Editing a minibinder against a YcgL domain-containing protein

The target is the YcgL domain-containing protein DSZ28_05365, from Gammaproteobacteria.

Target sequence: MKCFVYRSSRKPGAFLFVAERGEFSELPEALLKLFGTPEFSFEFPLTADRALKIGDAQEILEEIEKQGYFLQLPVEQEETGRR

Starting minibinder sequence: MSERELVWRLYESFRLDVNAFVITFGHPDIKEFAREMIREMEEAAETGSAERVKAKARKYIEKLKAIEAMKIPPWEEFGRSFRRALEEILRILA

Co-folded model of the target and the binder:
């Protein structure tokens, strides 16, 4: 499936993964409020065997199919190119 | 909006998107490439000059085209995504 990745406007480092660009109707209202207006970042083909640092690709794919999104919470890492 | 403000905002959005990719995939060699690309784009953006940012963007568009053409995941997706992002920056600053 093609996966669309969005950055949080309210919580830096949080990412939202969805199967259709711009489709957030399946997200709980409270989650979207905390996340803020999603800002599109990049897209990629998500397959069950894909190597991802953030988690197991098959589990992420299944979660998107089940609930319409996958939420990656922030990881405490220094951003590149600051200052 | 001044030219200085515009180029900094374009750079900052680009940096955040590159970081999101690096965090998602965790590919060490892509991370190394991304750090250098971001450093050079930041240096250009800090000058406040659209011409400096455009020159650096053109440099990296060529490198990212070559990376995209390798067709090796996740390098291919990295190259495509950020070539397109830099092309949009050139269009906005045209």
């Amino acid at each position: 499936m093609k996966c669309f990745v969005y950055r949080s406007s309210r919580k830096p480092g949080a990412f939202l993964f969805v199967a259709e660009r711009g489709e957030f109707s399946e997200l709980p209202e409270a989650l979207l409020k905390l996340f803020g207006t999603p800002e599109f970042s990049f897209e990629f083909p998500l397959t069950a065997d894909r190597a991802l640092k953030i988690g197991d690709a098959q589990e992420i794919l299944e979660e998107i199919e089940k609930q319409g999104y996958f939420l990656q919470l922030p990881v405490e890492q220094e951003e590149t190119g600051r200052r | 909006m001044s030219e200085r403000e515009l180029v900094w905002r374009l750079y900052e959005s680009f940096r955040l998107d590159v970081n999101a990719f690096v965090i998602t995939f965790g590919h060490p060699d892509i991370k190394e490439f991304a750090r250098e690309m971001i450093r050079e784009m930041e240096e250009a953006a800090e000058t406040g000059s659209a011409e400096r940012v455009k020159a650096k963007a053109r440099k990296y568009i060529e490198k990212l085209k070559a990376i995209e053409a390798m067709k090796i995941p996740p390098w291919e997706e990295f190259g495509r995504s950020f070539r397109r992002a830099l092309e949009e920056i050139l269009r906005i600053l045209a």

All structures and binding outcomes described here are computed predictions, and none has been measured.

The first candidate, L16W+F21V, is predicted to impair binding severely. In the starting design, the binder's first helix lays L16 against target R7 and F21 against target F42. With one side chain enlarged and the other shortened, the binder can no longer be placed reliably on the target. Crowding near target R7 or lost coverage of target F42 could be responsible. The starting design remains the current lead.

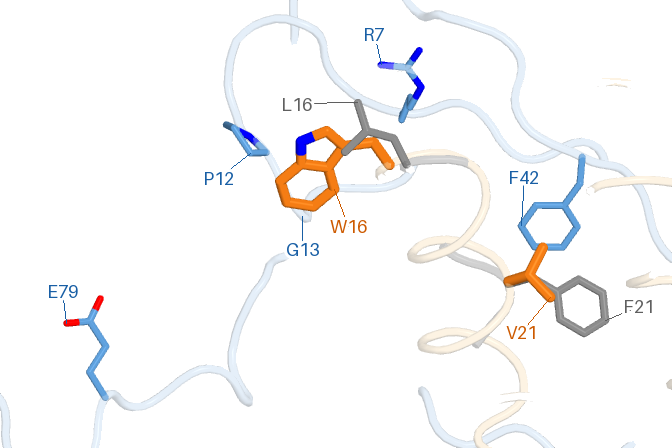
L16W+F21V near target R7 and F42, with old side chains in gray, new ones in orange and target residues in blue. The close-ups each come from a single predicted structure, whose polar contacts are dashed; the text counts only contacts that most of the models share.

R15W leaves predicted binding about the same. The binder's arginine forms a salt bridge with target E79, whereas tryptophan lies against target E79, R82 and R83 and hydrogen-bonds to target T80. Binder K31 also meets target E78. These contacts with the target's tail may simply offset the lost charge pair, and the edit is not kept.

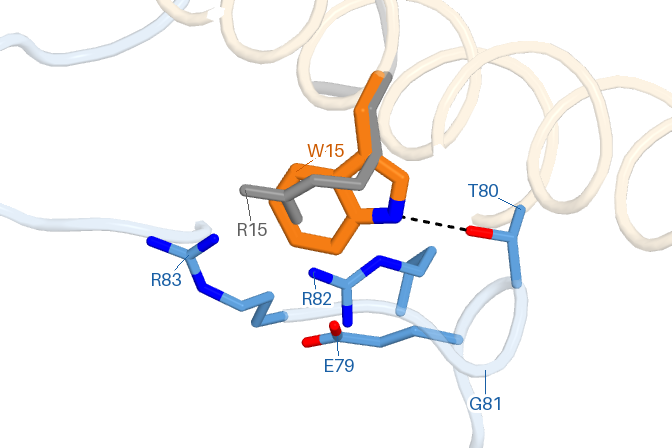
R15W beside target residues E79 to R83.

Y11M+E46N is also predicted to make little difference to binding. Neither binder position holds a steady contact with the target before or after the edit, which probably explains the tolerance. The current lead stays.

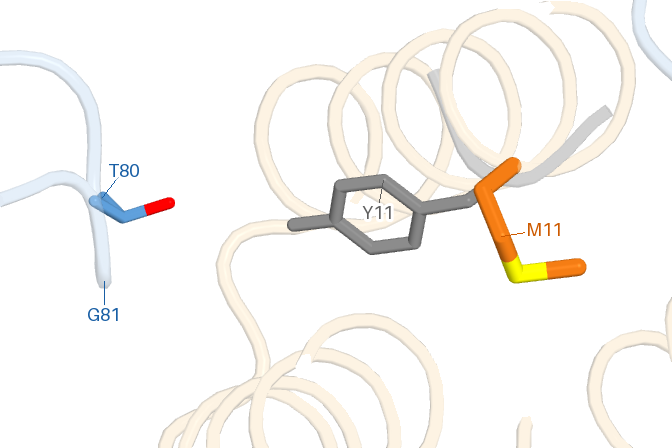
Y11M with target T80 and G81.

F21L is predicted to impair binding. The binder's phenylalanine rests against target F42, and with leucine in its place the model finds no dependable binding arrangement. Leucine is hydrophobic too, so this single edit suggests that the site needs the size or flat face of an aromatic ring. Binder F21 is retained.

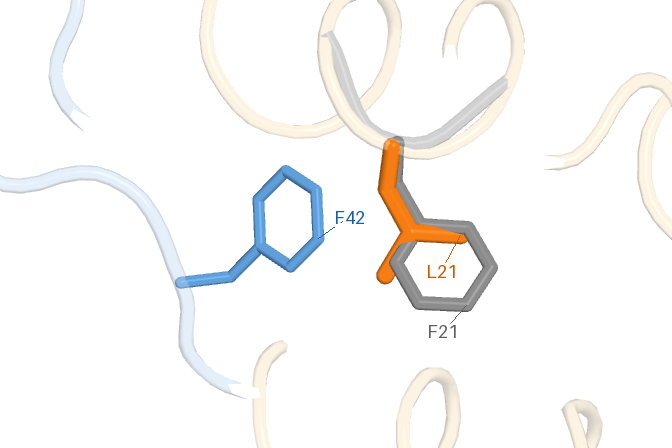
F21L next to target F42.

With D17Y+E42Q, predicted binding falls sharply. Binder D17 forms a salt bridge with target R7 and both touches and hydrogen-bonds to target S41, while binder E42 only grazes target R83. The candidate's position on the target is uncertain. A bulky tyrosine in a compact polar site is the likelier cause, although the edits are not separated. Both are discarded.

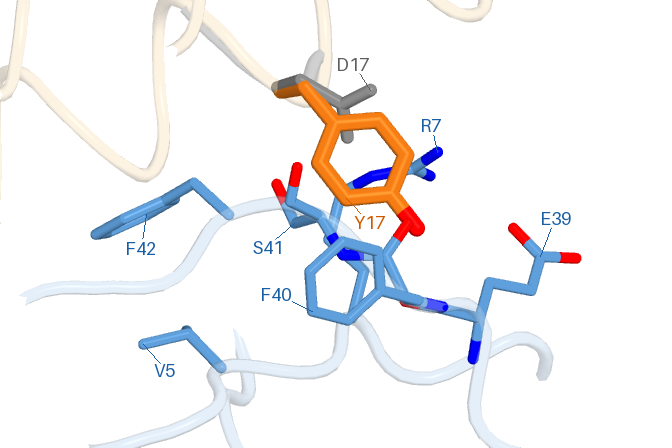
D17Y, laid onto the earlier design's pose, near target R7, F40, S41 and F42.

The candidate N19G+F21R is predicted to impair binding greatly. It removes the side chain of binder N19, which hydrogen-bonds to target T80, and puts a charge where binder F21 meets target F42. No reliable complex emerges. Losing the ring again is a plausible cause, and glycine may also destabilize the helix. The current lead is unchanged.

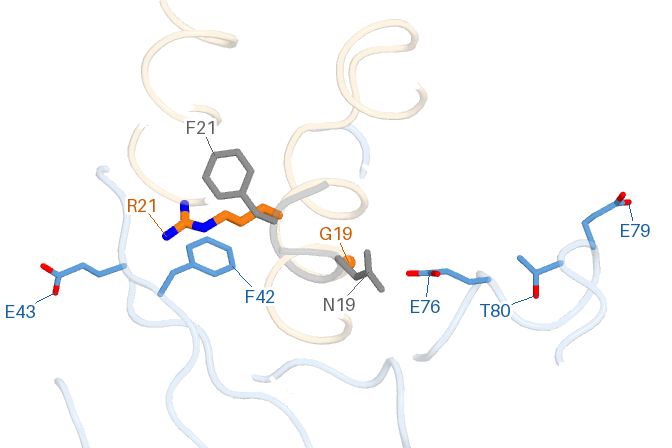
N19G+F21R with target F42, E43 and T80.

L16Q+D17Y likewise brings a large predicted loss of binding. Both original binder residues engage target R7, leucine through nonpolar contact and aspartate through charge, and the edited binder has no well-defined placement. A second loss involving D17Y adds to the suspicion that tyrosine fits poorly, though glutamine may contribute. Neither edit is kept.

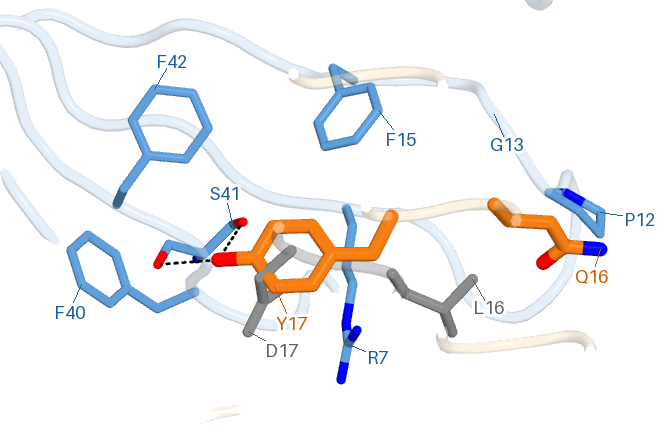
L16Q+D17Y near target R7, F15 and S41.

For S81A, predicted binding is essentially unchanged. The serine, on the binder's fourth helix, only brushes target F42 and E43, and alanine just brushes target F42. Binder I23 picks up a contact with target Q77. The serine hydroxyl appears to contribute little, and the current lead stands.

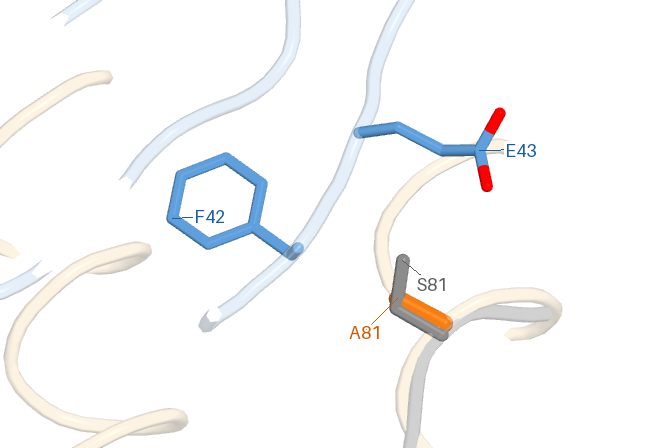
S81A beside target F42 and E43.

L16F+E77Q is predicted to impair binding heavily. In the current lead, binder L16 touches target R7, while binder E77 lies against target F44 and P45 and forms a salt bridge with target R50. The candidate cannot be positioned with confidence. Glutamine lacks the charge for that bridge, and phenylalanine may crowd target R7, so either edit could be the cause. Both are dropped.

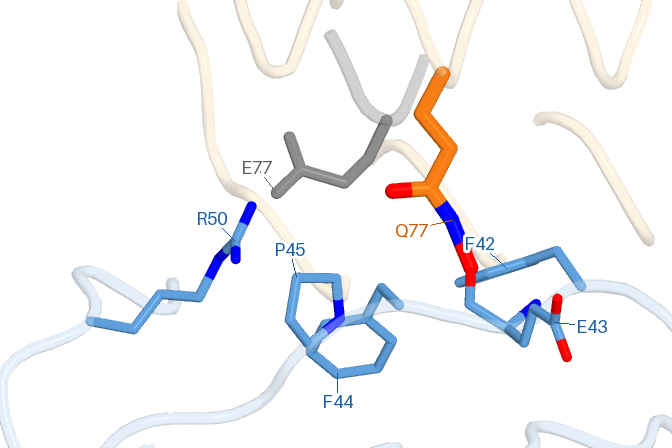
E77Q with target F44, P45 and R50.

Y11N has no clear effect on predicted binding. Like tyrosine and methionine, asparagine at this binder position makes no lasting contact with the target. Binder A20 loses its contact with target F42, apparently at little cost. The edit is not adopted.

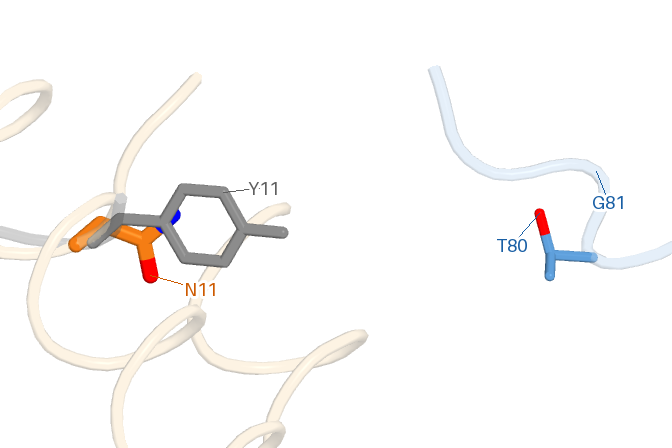
Y11N with target T80 and G81.

The pair L16A+D17T is predicted to impair binding. The binder's alanine still touches target R7 and its threonine still touches target S41, but the salt bridge to R7 and the hydrogen bond to S41 are gone. Binder F25 gains a contact with target F42. The missing polar bonds offer a reasonable explanation, though the smaller residue at binder position 16 may share the blame. The starting design is still the current lead.

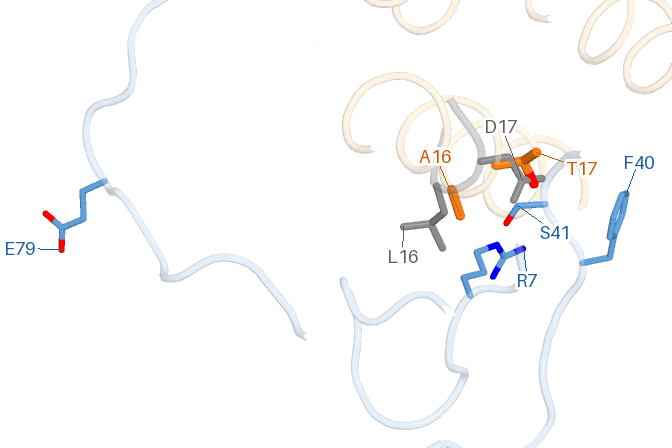
L16A+D17T near target R7 and S41.

E77D is predicted to improve binding. The binder's shorter aspartate keeps the salt bridge with target R50 and the contact with target F44, but no longer reaches target P45. Binder F25 also loses touch with target R50. The contacts alone do not explain the gain, although a shorter acid has less flexibility to give up when it pairs with arginine. This candidate becomes the current lead.

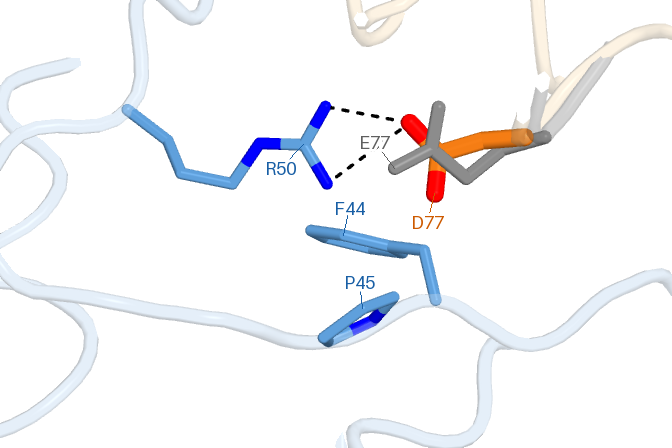
E77D with target F44, P45 and R50.

On this new background, D17N leaves predicted binding about where it was. The binder's asparagine replaces the salt bridge to target R7 with a hydrogen bond, keeps the interactions with target S41 and adds a backbone hydrogen bond there. Binder F25 gains contact with target F42, while binder S13 loses its hydrogen bond to target R7. Charge seems dispensable at position 17 if size and hydrogen bonding are preserved. The edit is not carried forward from this candidate.

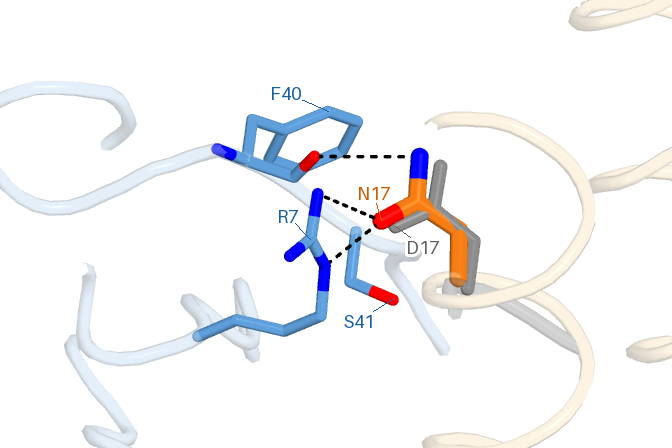
D17N beside target R7, F40 and S41.

K56H+S81N is predicted to improve binding markedly. Binder position 56, on the third helix, has no steady target contact with either residue. At position 81, where serine hardly reaches the target, asparagine rests against target F42 and hydrogen-bonds to the backbone of target E43. Binder R80 gains a salt bridge with target E43, and binder F25 regains target R50. An amide reaching a strand backbone, as alanine cannot, is a plausible source of the gain, but neither edit is tested alone. Both join E77D in the current lead.

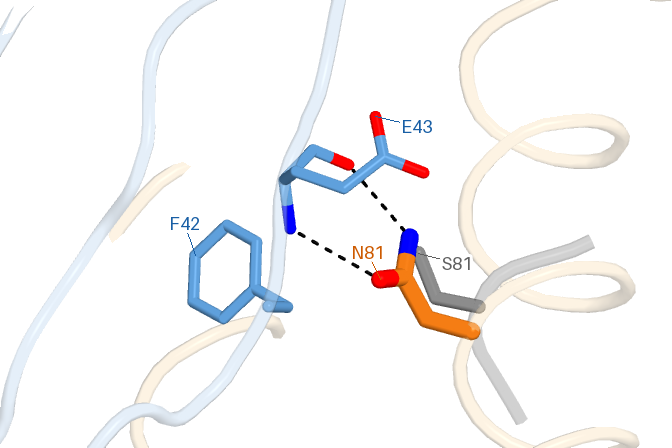
S81N with target F42 and E43.

D17N+E46R produces no appreciable change in predicted binding. Binder N17 hydrogen-bonds to target R7 in place of the salt bridge, and stays against target S41 with a backbone hydrogen bond. Binder position 46 remains out of steady contact despite its charge reversal. The current lead is retained.

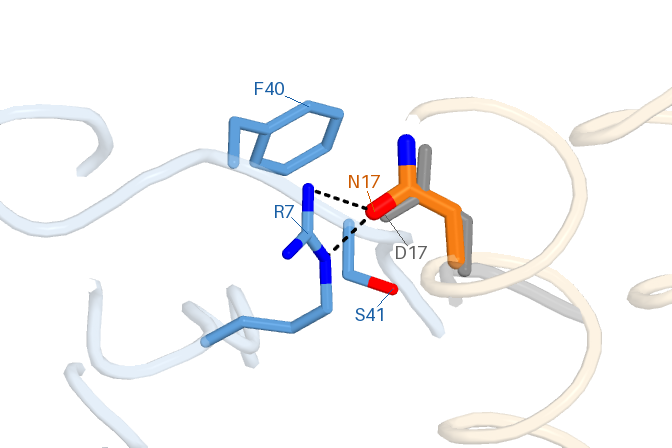
D17N near target R7 and S41.

M1P+D17N is likewise predicted to leave binding much the same. The binder's first residue has no stable target contact as methionine or proline, and binder N17 again exchanges the salt bridge for hydrogen bonding with target R7 while holding target S41. Neither edit is taken up.

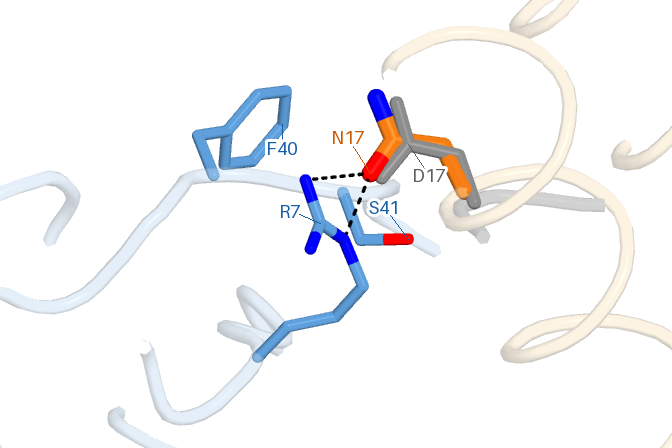
D17N with target R7, F40 and S41.

D17N+A66E is predicted to improve binding. Binder N17 makes its familiar hydrogen bonds to target R7 and S41, and position 66, on the binder's third helix, has no steady target contact as alanine or glutamate. The contacts do not account for the gain. Because D17N is neutral in the other candidates, an indirect effect of A66E is possible, but that edit is never isolated. This candidate becomes the current lead.

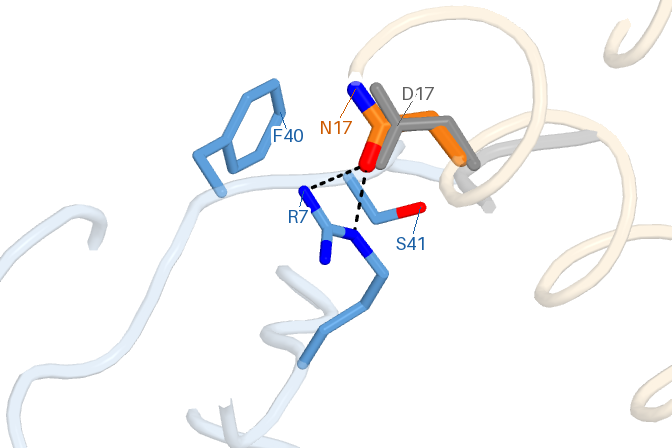
D17N alongside target R7 and S41.

The best design overall therefore carries D17N+K56H+A66E+E77D+S81N. Its interface is modelled with confidence, and it is predicted to bind much better than the starting design.

Final minibinder sequence: MSERELVWRLYESFRLNVNAFVITFGHPDIKEFAREMIREMEEAAETGSAERVKAHARKYIEKLKEIEAMKIPPWEDFGRNFRRALEEILRILA

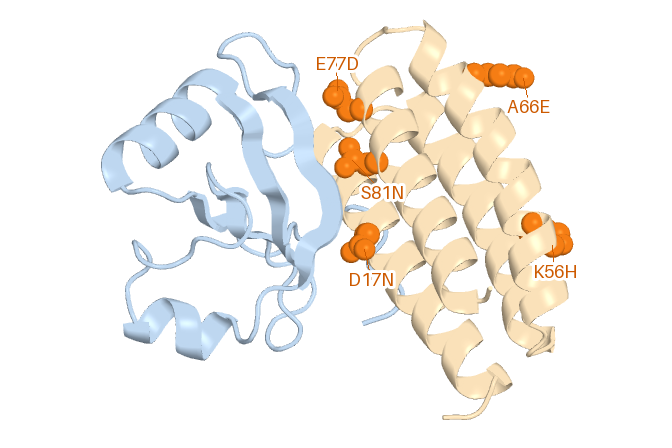
The final complex, with the target in pale blue, the binder in pale orange and side chains that differ from the start as orange spheres.

The predictions favor a binder that covers the target's aromatic strand residues and makes polar bonds around them. On the first helix, binder F21 meets target F42 and appears to need its ring. Binder A20, I23, T24 and F25 extend the nonpolar contact across target F15, F17, F42, F44, L52 and I54, and binder T24 makes backbone hydrogen bonds with target K53 and I54, although these four binder positions are never edited. Beside target R7 and S41, the favored choices are leucine at binder position 16 and a compact hydrogen-bonding residue, aspartate or asparagine, at 17.

On the fourth helix, the predictions favor a short acid at binder position 77 to pair with target R50. The best design also has asparagine at 81, reaching the backbone of target E43, while binder R80 and R84 pair with that glutamate's side chain. Binder positions 1, 11, 15 and 46 tolerate the substitutions tried without a predicted gain. Replacing binder F21 with a nonaromatic residue is best avoided. So, on the less certain evidence of paired edits, are replacing L16, putting tyrosine or threonine at 17, and removing the negative charge at 77.